Side-chain changes in a minibinder against a bacterial GIY-YIG nuclease family protein

Target, a bacterial GIY-YIG nuclease family protein: MFPRLQSYQLFIKLSRDSEVQIGKLGLFRFPRGGYIYTGSAKAHMEKRIERHLSKHKKPRWHIDYLLEVKDARITQVARSEISECKLNKKTSGETLANGFGSSDCLNKCGSHLKFTGDT

Starting minibinder, 63 residues: MSEEDERDFKIFASIILKNDIKKFSFIAPGGEIVEIQFLPEKMVVPEEYIRLTFIFILKLLNN

The two are predicted to dock like this:
């Protein structure tokens, strides 16, 4: 049996500073630059990733509101065998929106979106 | 990135571009497999995307 990939990361490039209402979490300013979002799905992970890549969706998760911005593009996808929380903890970056993407986290990670700087 | 990291990056980027690599895997320090997929699949991978991935890998391997 092959190991099951259980978590993923979206590498997002934001080409301009944007101010974005993230559902009920709040209104946040996102500087231009790189972002890494960490998520997981026990079933249907590839469909979840495919949905993130799609332009034809209604926002459901915090990440959907950021990806809705026209200046935001997913540049890479990473897939990993370790848990979402562990992978997110190993990912370096600044937290700009506390609570982002962590409402469904079983291990109460603070933020699953990290700003990696302007590249 | 240090001067040595930049040198390693240029080697890494050369390999990606020369071989038109859109997806690859590696083993992180904990022994887990990590798979990277560049987007979009049908275009030459921009150097900027390769650099972001390289930095991510460096930090993952050192964290």
């Amino acid at each position: 049996m092959f190991p099951r990939l259980q978590s993923y990361q979206l590498f997002i490039k934001l080409s301009r500073d944007s101010e974005v209402q993230i559902g009920k979490l709040g209104l946040f300013r996102f500087p231009r630059g790189g972002y890494i979002y960490t998520g997981s799905a026990k079933a249907h992970m590839e469909k979840r990733i495919e949905r993130h890549l799609s332009k034809h969706k209604k926002p459901r998760w915090h990440i959907d509101y950021l990806l809705e911005v026209k200046d935001a593009r997913i540049t890479q996808v990473a897939r990993s065998e370790i848990s979402e929380c562990k992978l997110n903890k190993k990912t370096s970056g600044e937290t700009l929106a506390n609570g982002f993407g962590s409402s469904d986290c079983l291990n109460k990670c603070g933020s699953h979106l990290k700003f990696t700087g302007d590249t | 990135m240090s001067e040595e990291d930049e040198r390693d990056f240029k080697i890494f980027a050369s390999i990606i571009l020369k071989n038109d690599i859109k997806k690859f895997s590696f083993i992180a320090p904990g022994g887990e497999i990590v798979e990277i997929q560049f987007l979009p699949e049908k275009m030459v991978v921009p150097e900027e995307y390769i650099r972001l991935t390289f930095i991510f890998i460096l930090k993952l391997l050192n964290n």

The site centered on the target strand from R73 to S80. The binder's second strand and the following loop ran alongside it, with binder I33, E35, Q37 and L39 making backbone hydrogen bonds to target E81, R79, V77 and T75, respectively. The binder's second helix covered the adjoining surface, including target F11, K13, Q76 and K90. All structures and binding effects here are model predictions, and experiments might show something different.

Each candidate was made from the parent sequence, meaning the best design up to that point, and compared with it. Residues belong to the binder unless assigned to the target.

1. The sequence containing F38D+E48I was predicted to bind the target far more loosely. F38 had rested against target Q76, and E48 had formed a salt bridge with target K13. The candidate could not be placed reliably on the target. Losing the aromatic packing, the charge pair or both may have been responsible.

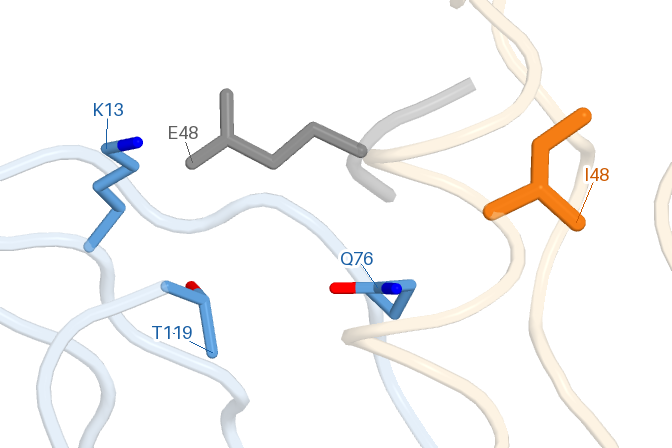
E48I overlaid on the parent's pose near target K13, Q76 and T119, with the old side chain gray, the new one orange and target residues blue. The close-ups each come from a single predicted structure, whose polar contacts are dashed; the discussion ignores those that don't recur across predictions.

2. I33P+F38I was evaluated for its effect on binding, and the prediction was strongly unfavorable. No dependable binding arrangement emerged. Proline lacks an amide hydrogen and could have disrupted the backbone pairing of I33 with target E81, but the ring lying against target Q76 was removed at the same time.

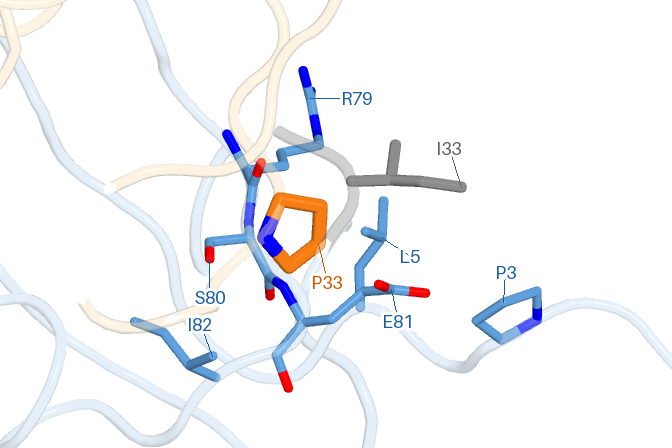
I33P overlaid on the parent's pose near target R79, S80, E81 and I82.

3. Predicted affinity following I50H decreased sharply relative to the parent sequence. I50, in the second helix, had no persistent target contact, and the candidate's placement was uncertain, so contacts did not explain the result. A polar ring may have disturbed the binder's own fold.

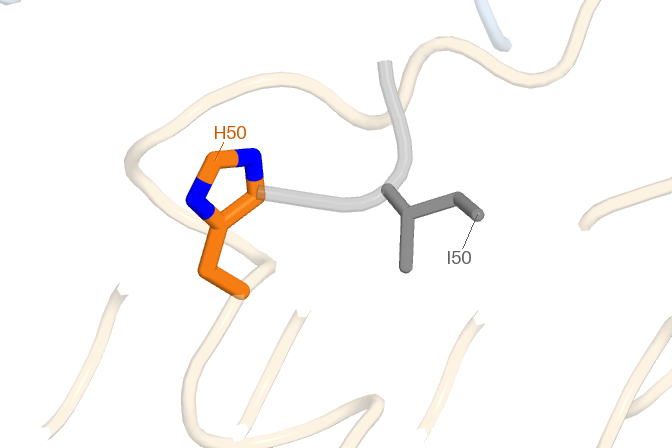
I50H overlaid on the parent's pose, with no target residue near enough to draw.

4. The sequence containing G30E was predicted to bind far more tightly. The loop glycine had made no lasting contact, whereas glutamate formed a salt bridge with K86 on a target helix. Nearby E32 switched its salt bridge from target K90 to target K86, and L60 gained packing against target I82. Acidic groups gathered around the lysine plausibly supplied the gain. This candidate became the parent sequence.

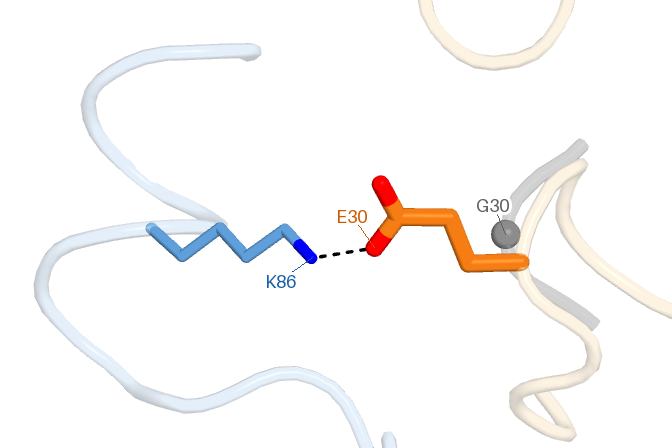
G30E beside target K86.

5. For I33T+E35W, the predicted effect on binding was neutral. Both strand positions kept their backbone hydrogen bonds, although T33 no longer packed against target E81. W35 gave up the salt bridge to target R79 and lay against target L5, R79 and E81, so broader packing may have offset the losses. Neither change was kept.

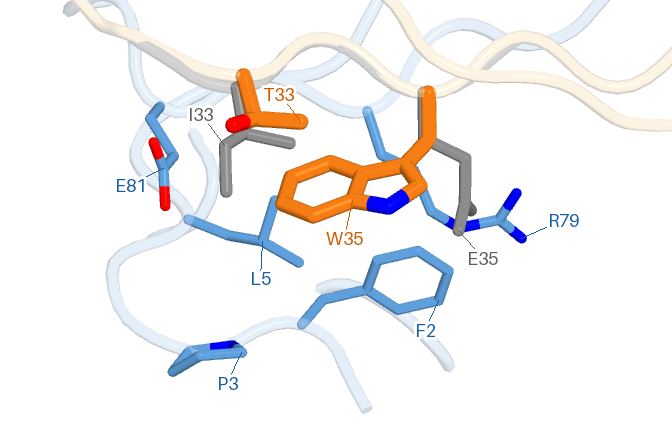
I33T+E35W with target F2, P3, L5, R79 and E81.

6. Computed affinity following L39F decreased. The ring retained leucine's contact with target L53 and also reached target Q76 and V77, while the backbone bond to target T75 held. Elsewhere, E32 lost its bridge to target K86 and L60 left target I82. Accommodating the larger residue may have strained the rest of the interface.

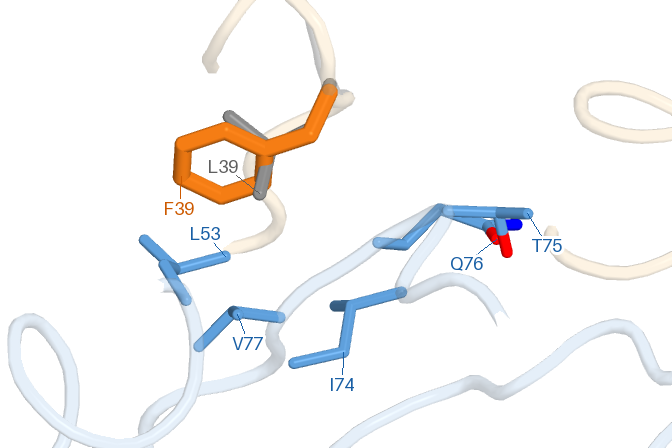
L39F with target L53, T75, Q76 and V77.

7. The sequence containing D8Q+L60I was predicted to bind about as tightly as its parent, and was not retained. Position 8, in the first helix, had no stable target contact with either side chain. I60 lost leucine's contact with target I82 but stayed against target K90, suggesting that a similar hydrophobic residue could serve there.

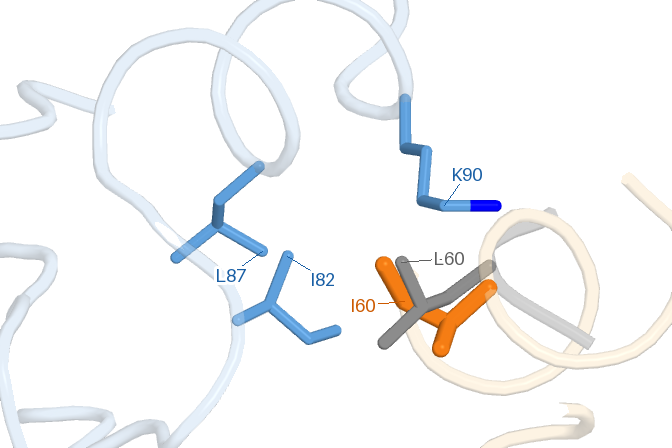
L60I with target I82, L87 and K90.

8. I36V+N63S was assessed, and the computed effect on binding was neutral. I36 had packed against target A78, while the shorter valine only grazed that strand. S63 turned a marginal contact with target K90 into packing and a hydrogen bond. The effects may have been small or may have cancelled, and the parent sequence stood.

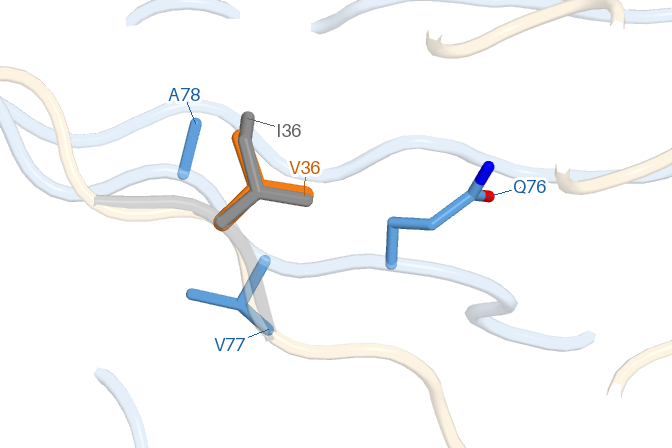
I36V with target Q76, V77 and A78.

9. Predicted affinity following E48D+L60V fell steeply, and no reliable complex was obtained. E48 had bridged to target K13 and hydrogen-bonded to target T119, while L60 had touched target I82 and K90. Both changes preserved chemical character but shortened the side chain, so reach probably mattered at one position or both.

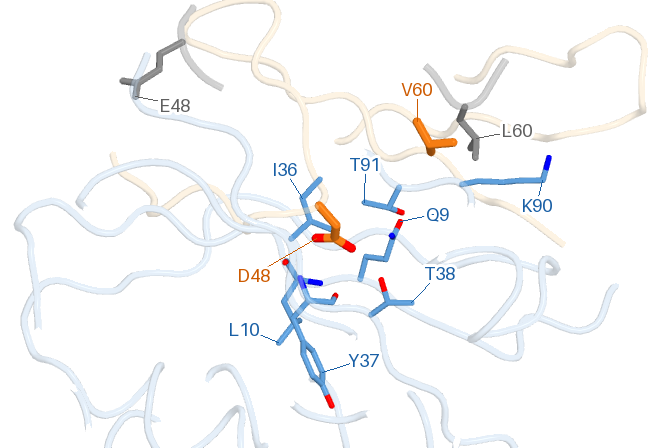
E48D+L60V overlaid on the parent's pose, with target residues including Q9, I36, K90 and T91.

10. The sequence containing I36R was modelled as binding much more loosely. Arginine extended beyond target A78 to target F11 and Q76, hydrogen-bonding to the latter. Y49, however, lost its hydrogen bonds to target R73 and Q76, and the salt bridges of E30 and E32 rearranged. A long, charged residue apparently crowded a spot suited to a compact hydrophobic one.

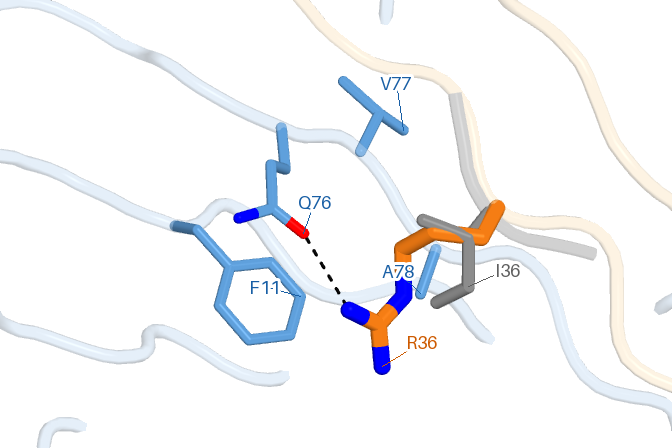
I36R with target F11, Q76, V77 and A78.

11. For K59S, the predicted effect on binding was neutral. Lysine had leaned on target S92, whereas serine hydrogen-bonded to it and to the backbone of target K90. L60 also shifted from target I82 to target L87. The exchange appeared roughly even and was not carried forward.

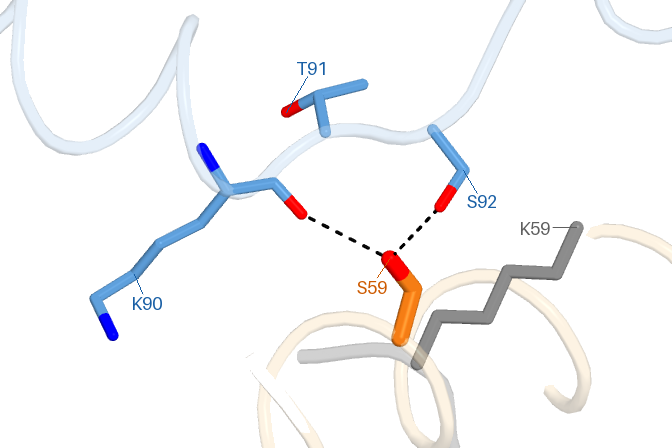
K59S with target K90, T91 and S92.

12. Expected affinity following E32D+F38L decreased. The shorter D32 lost the salt bridge to target K86 and sat near the like charge of target E81. L38 merely brushed target T75 and Q76, where phenylalanine had packed against the latter. Either repulsion or poorer packing could have contributed.

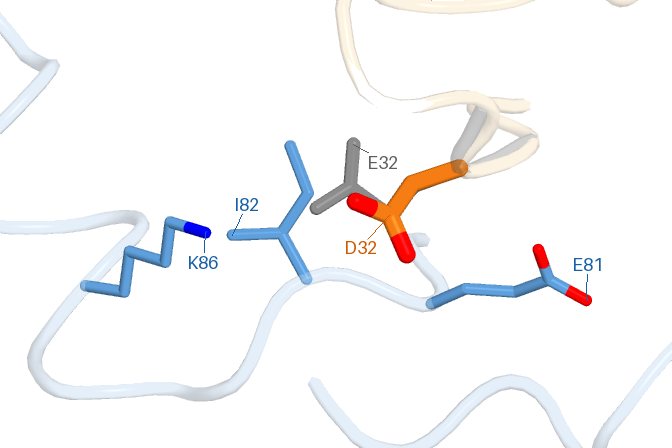
E32D with target E81, I82 and K86.

13. The sequence containing Q37E was predicted to bind with essentially unchanged tightness. Backbone pairing with target V77 persisted, the hydrogen bond to target R79 became a salt bridge, and E41 gained a bridge to target R73. The cost of drawing charges out of water may have absorbed any benefit. The parent sequence kept Q37.

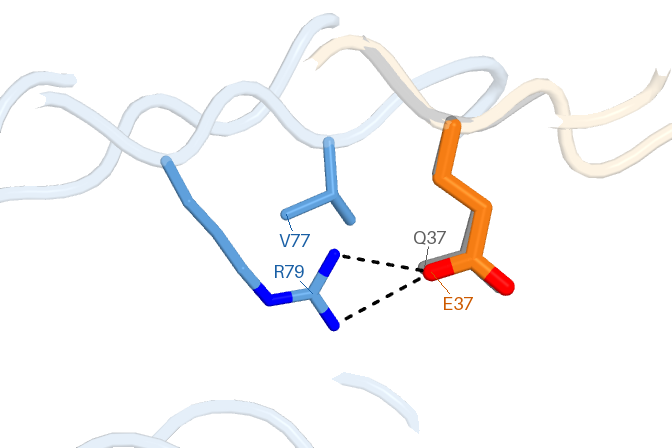
Q37E with target V77 and R79.

14. E35K+L39F was evaluated for binding, and the prediction was strongly unfavorable. The binder shifted, neither changed residue held a steady contact, and the bridge from E48 to target K13 disappeared. Lysine was probably repelled by target R79, the former partner of E35, although L39F had already been unfavorable alone.

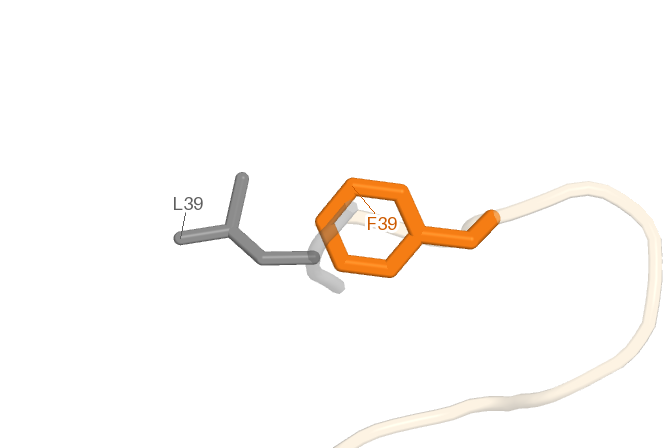
L39F with the parent binder overlaid on the new pose and no target residue near enough to draw.

15. Predicted affinity following E35Y+K59S was roughly maintained. Tyrosine kept the backbone bond and packing with target R79, trading the salt bridge for contact with target L5. S59 repeated its hydrogen bonds from candidate 11. An aromatic residue at position 35 again seemed tolerated, but the pair was not adopted.

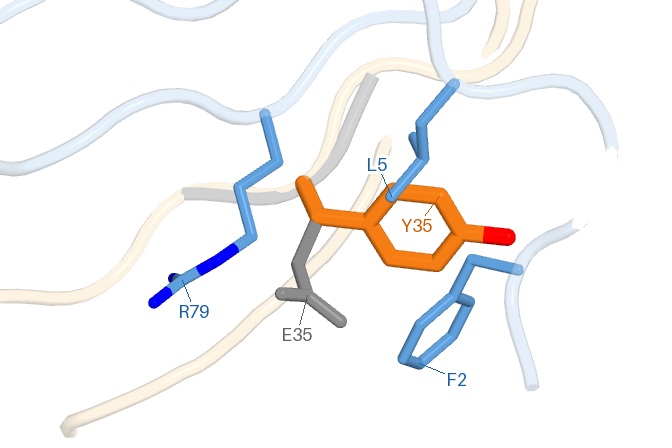
E35Y with target F2, L5 and R79.

16. The sequence containing E35Y+L52S was predicted to bind more tightly. Y35 lay against target P3, L5 and R79. L52 had only skimmed target Q76 and T119, whereas S52 hydrogen-bonded to target Q76. L39 and E41 also gained contacts with target R73. Comparison with candidate 15 suggested a contribution from the small polar residue, but L52S was never tested alone. Both changes entered the parent sequence.

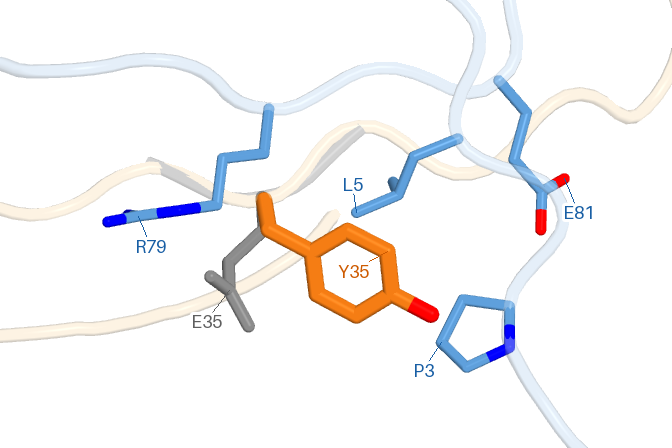
E35Y with target P3, L5, R79 and E81.

17. For F56H, the computed effect on binding was neutral. Histidine preserved the ring packing against target F11 and target I36, replaced packing on target Q9 with a hydrogen bond, and reached target T91. This partly polar patch seemed to accept either ring, and F56 stayed.

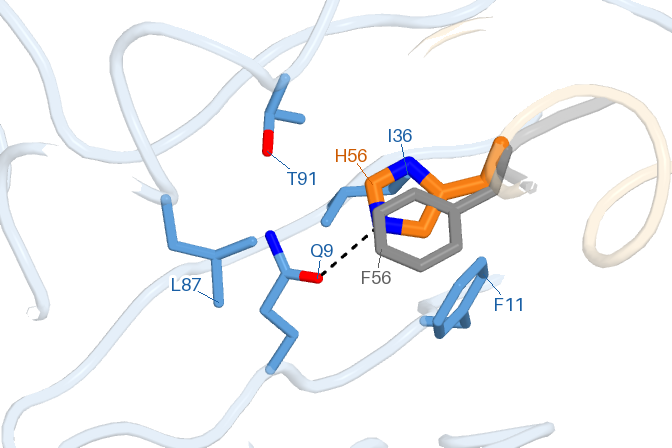
F56H with target Q9, F11, I36, L87 and T91.

18. Predicted affinity following L60D decreased greatly. Aspartate formed a salt bridge with target K90 in place of leucine's packing. Meanwhile, E32 moved from target K86 to target K90, and I33 lost its backbone pairing and packing with target E81. The new charge pair apparently could not make up for lost hydrophobic contact and a loosened strand.

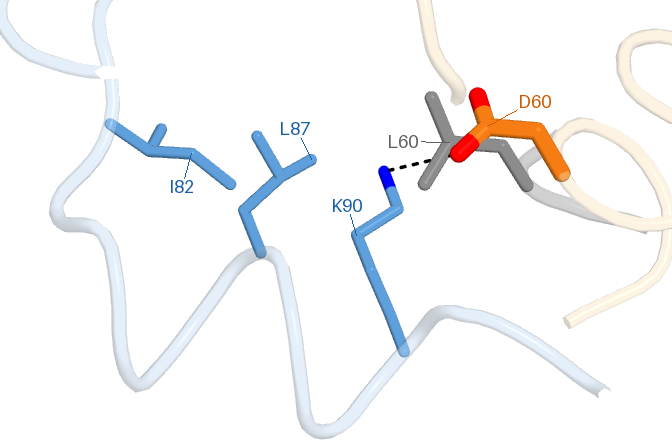
L60D with target I82, L87 and K90.

The best design overall was candidate 16, carrying G30E+E35Y+L52S. It was predicted to bind far better than the starting sequence, and its interface was modelled with confidence.

Final sequence: MSEEDERDFKIFASIILKNDIKKFSFIAPEGEIVYIQFLPEKMVVPEEYIRSTFIFILKLLNN

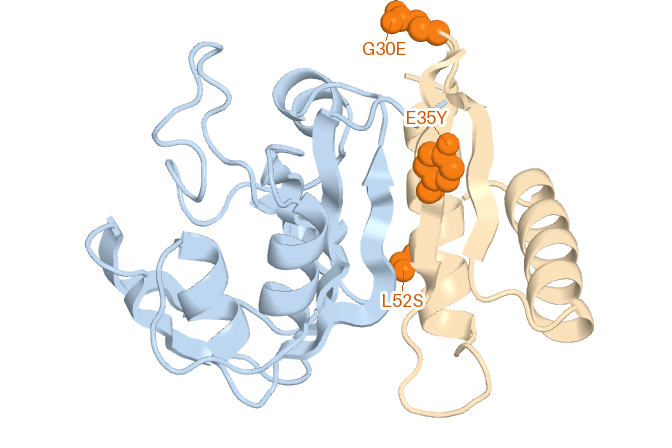
The whole final complex, with the target pale blue, the binder pale orange and the side chains of G30E, E35Y and L52S as orange spheres.

The predictions favored a binder whose backbone at positions 33, 35, 37 and 39 paired with the target from T75 to E81. Along this stretch they preferred a compact hydrophobic residue at 36, phenylalanine at 38 and leucine at 39. Beside target R79, they accepted glutamate or an aromatic ring at 35, and glutamine or glutamate at 37. The clearest single gain came from glutamate at 30, which joined E32 at target K86.

On the second helix, the favored design had glutamate at 48 reaching target K13, Y49 and T53 hydrogen-bonding to target Q76, and serine at 52 in combination with tyrosine at 35. It also had a ring at 56 against target F11 and a leucine-sized hydrophobic residue at 60 against target K90.

Single changes argued against arginine at 36, phenylalanine at 39, histidine at 50 and aspartate at 60. Paired changes cast less certain doubt on proline at 33, lysine at 35, removal of the ring at 38, and shorter side chains at 32, 48 and 60. Throughout, the predictions tended to favor new contacts only when the existing strand pairing and polar network survived.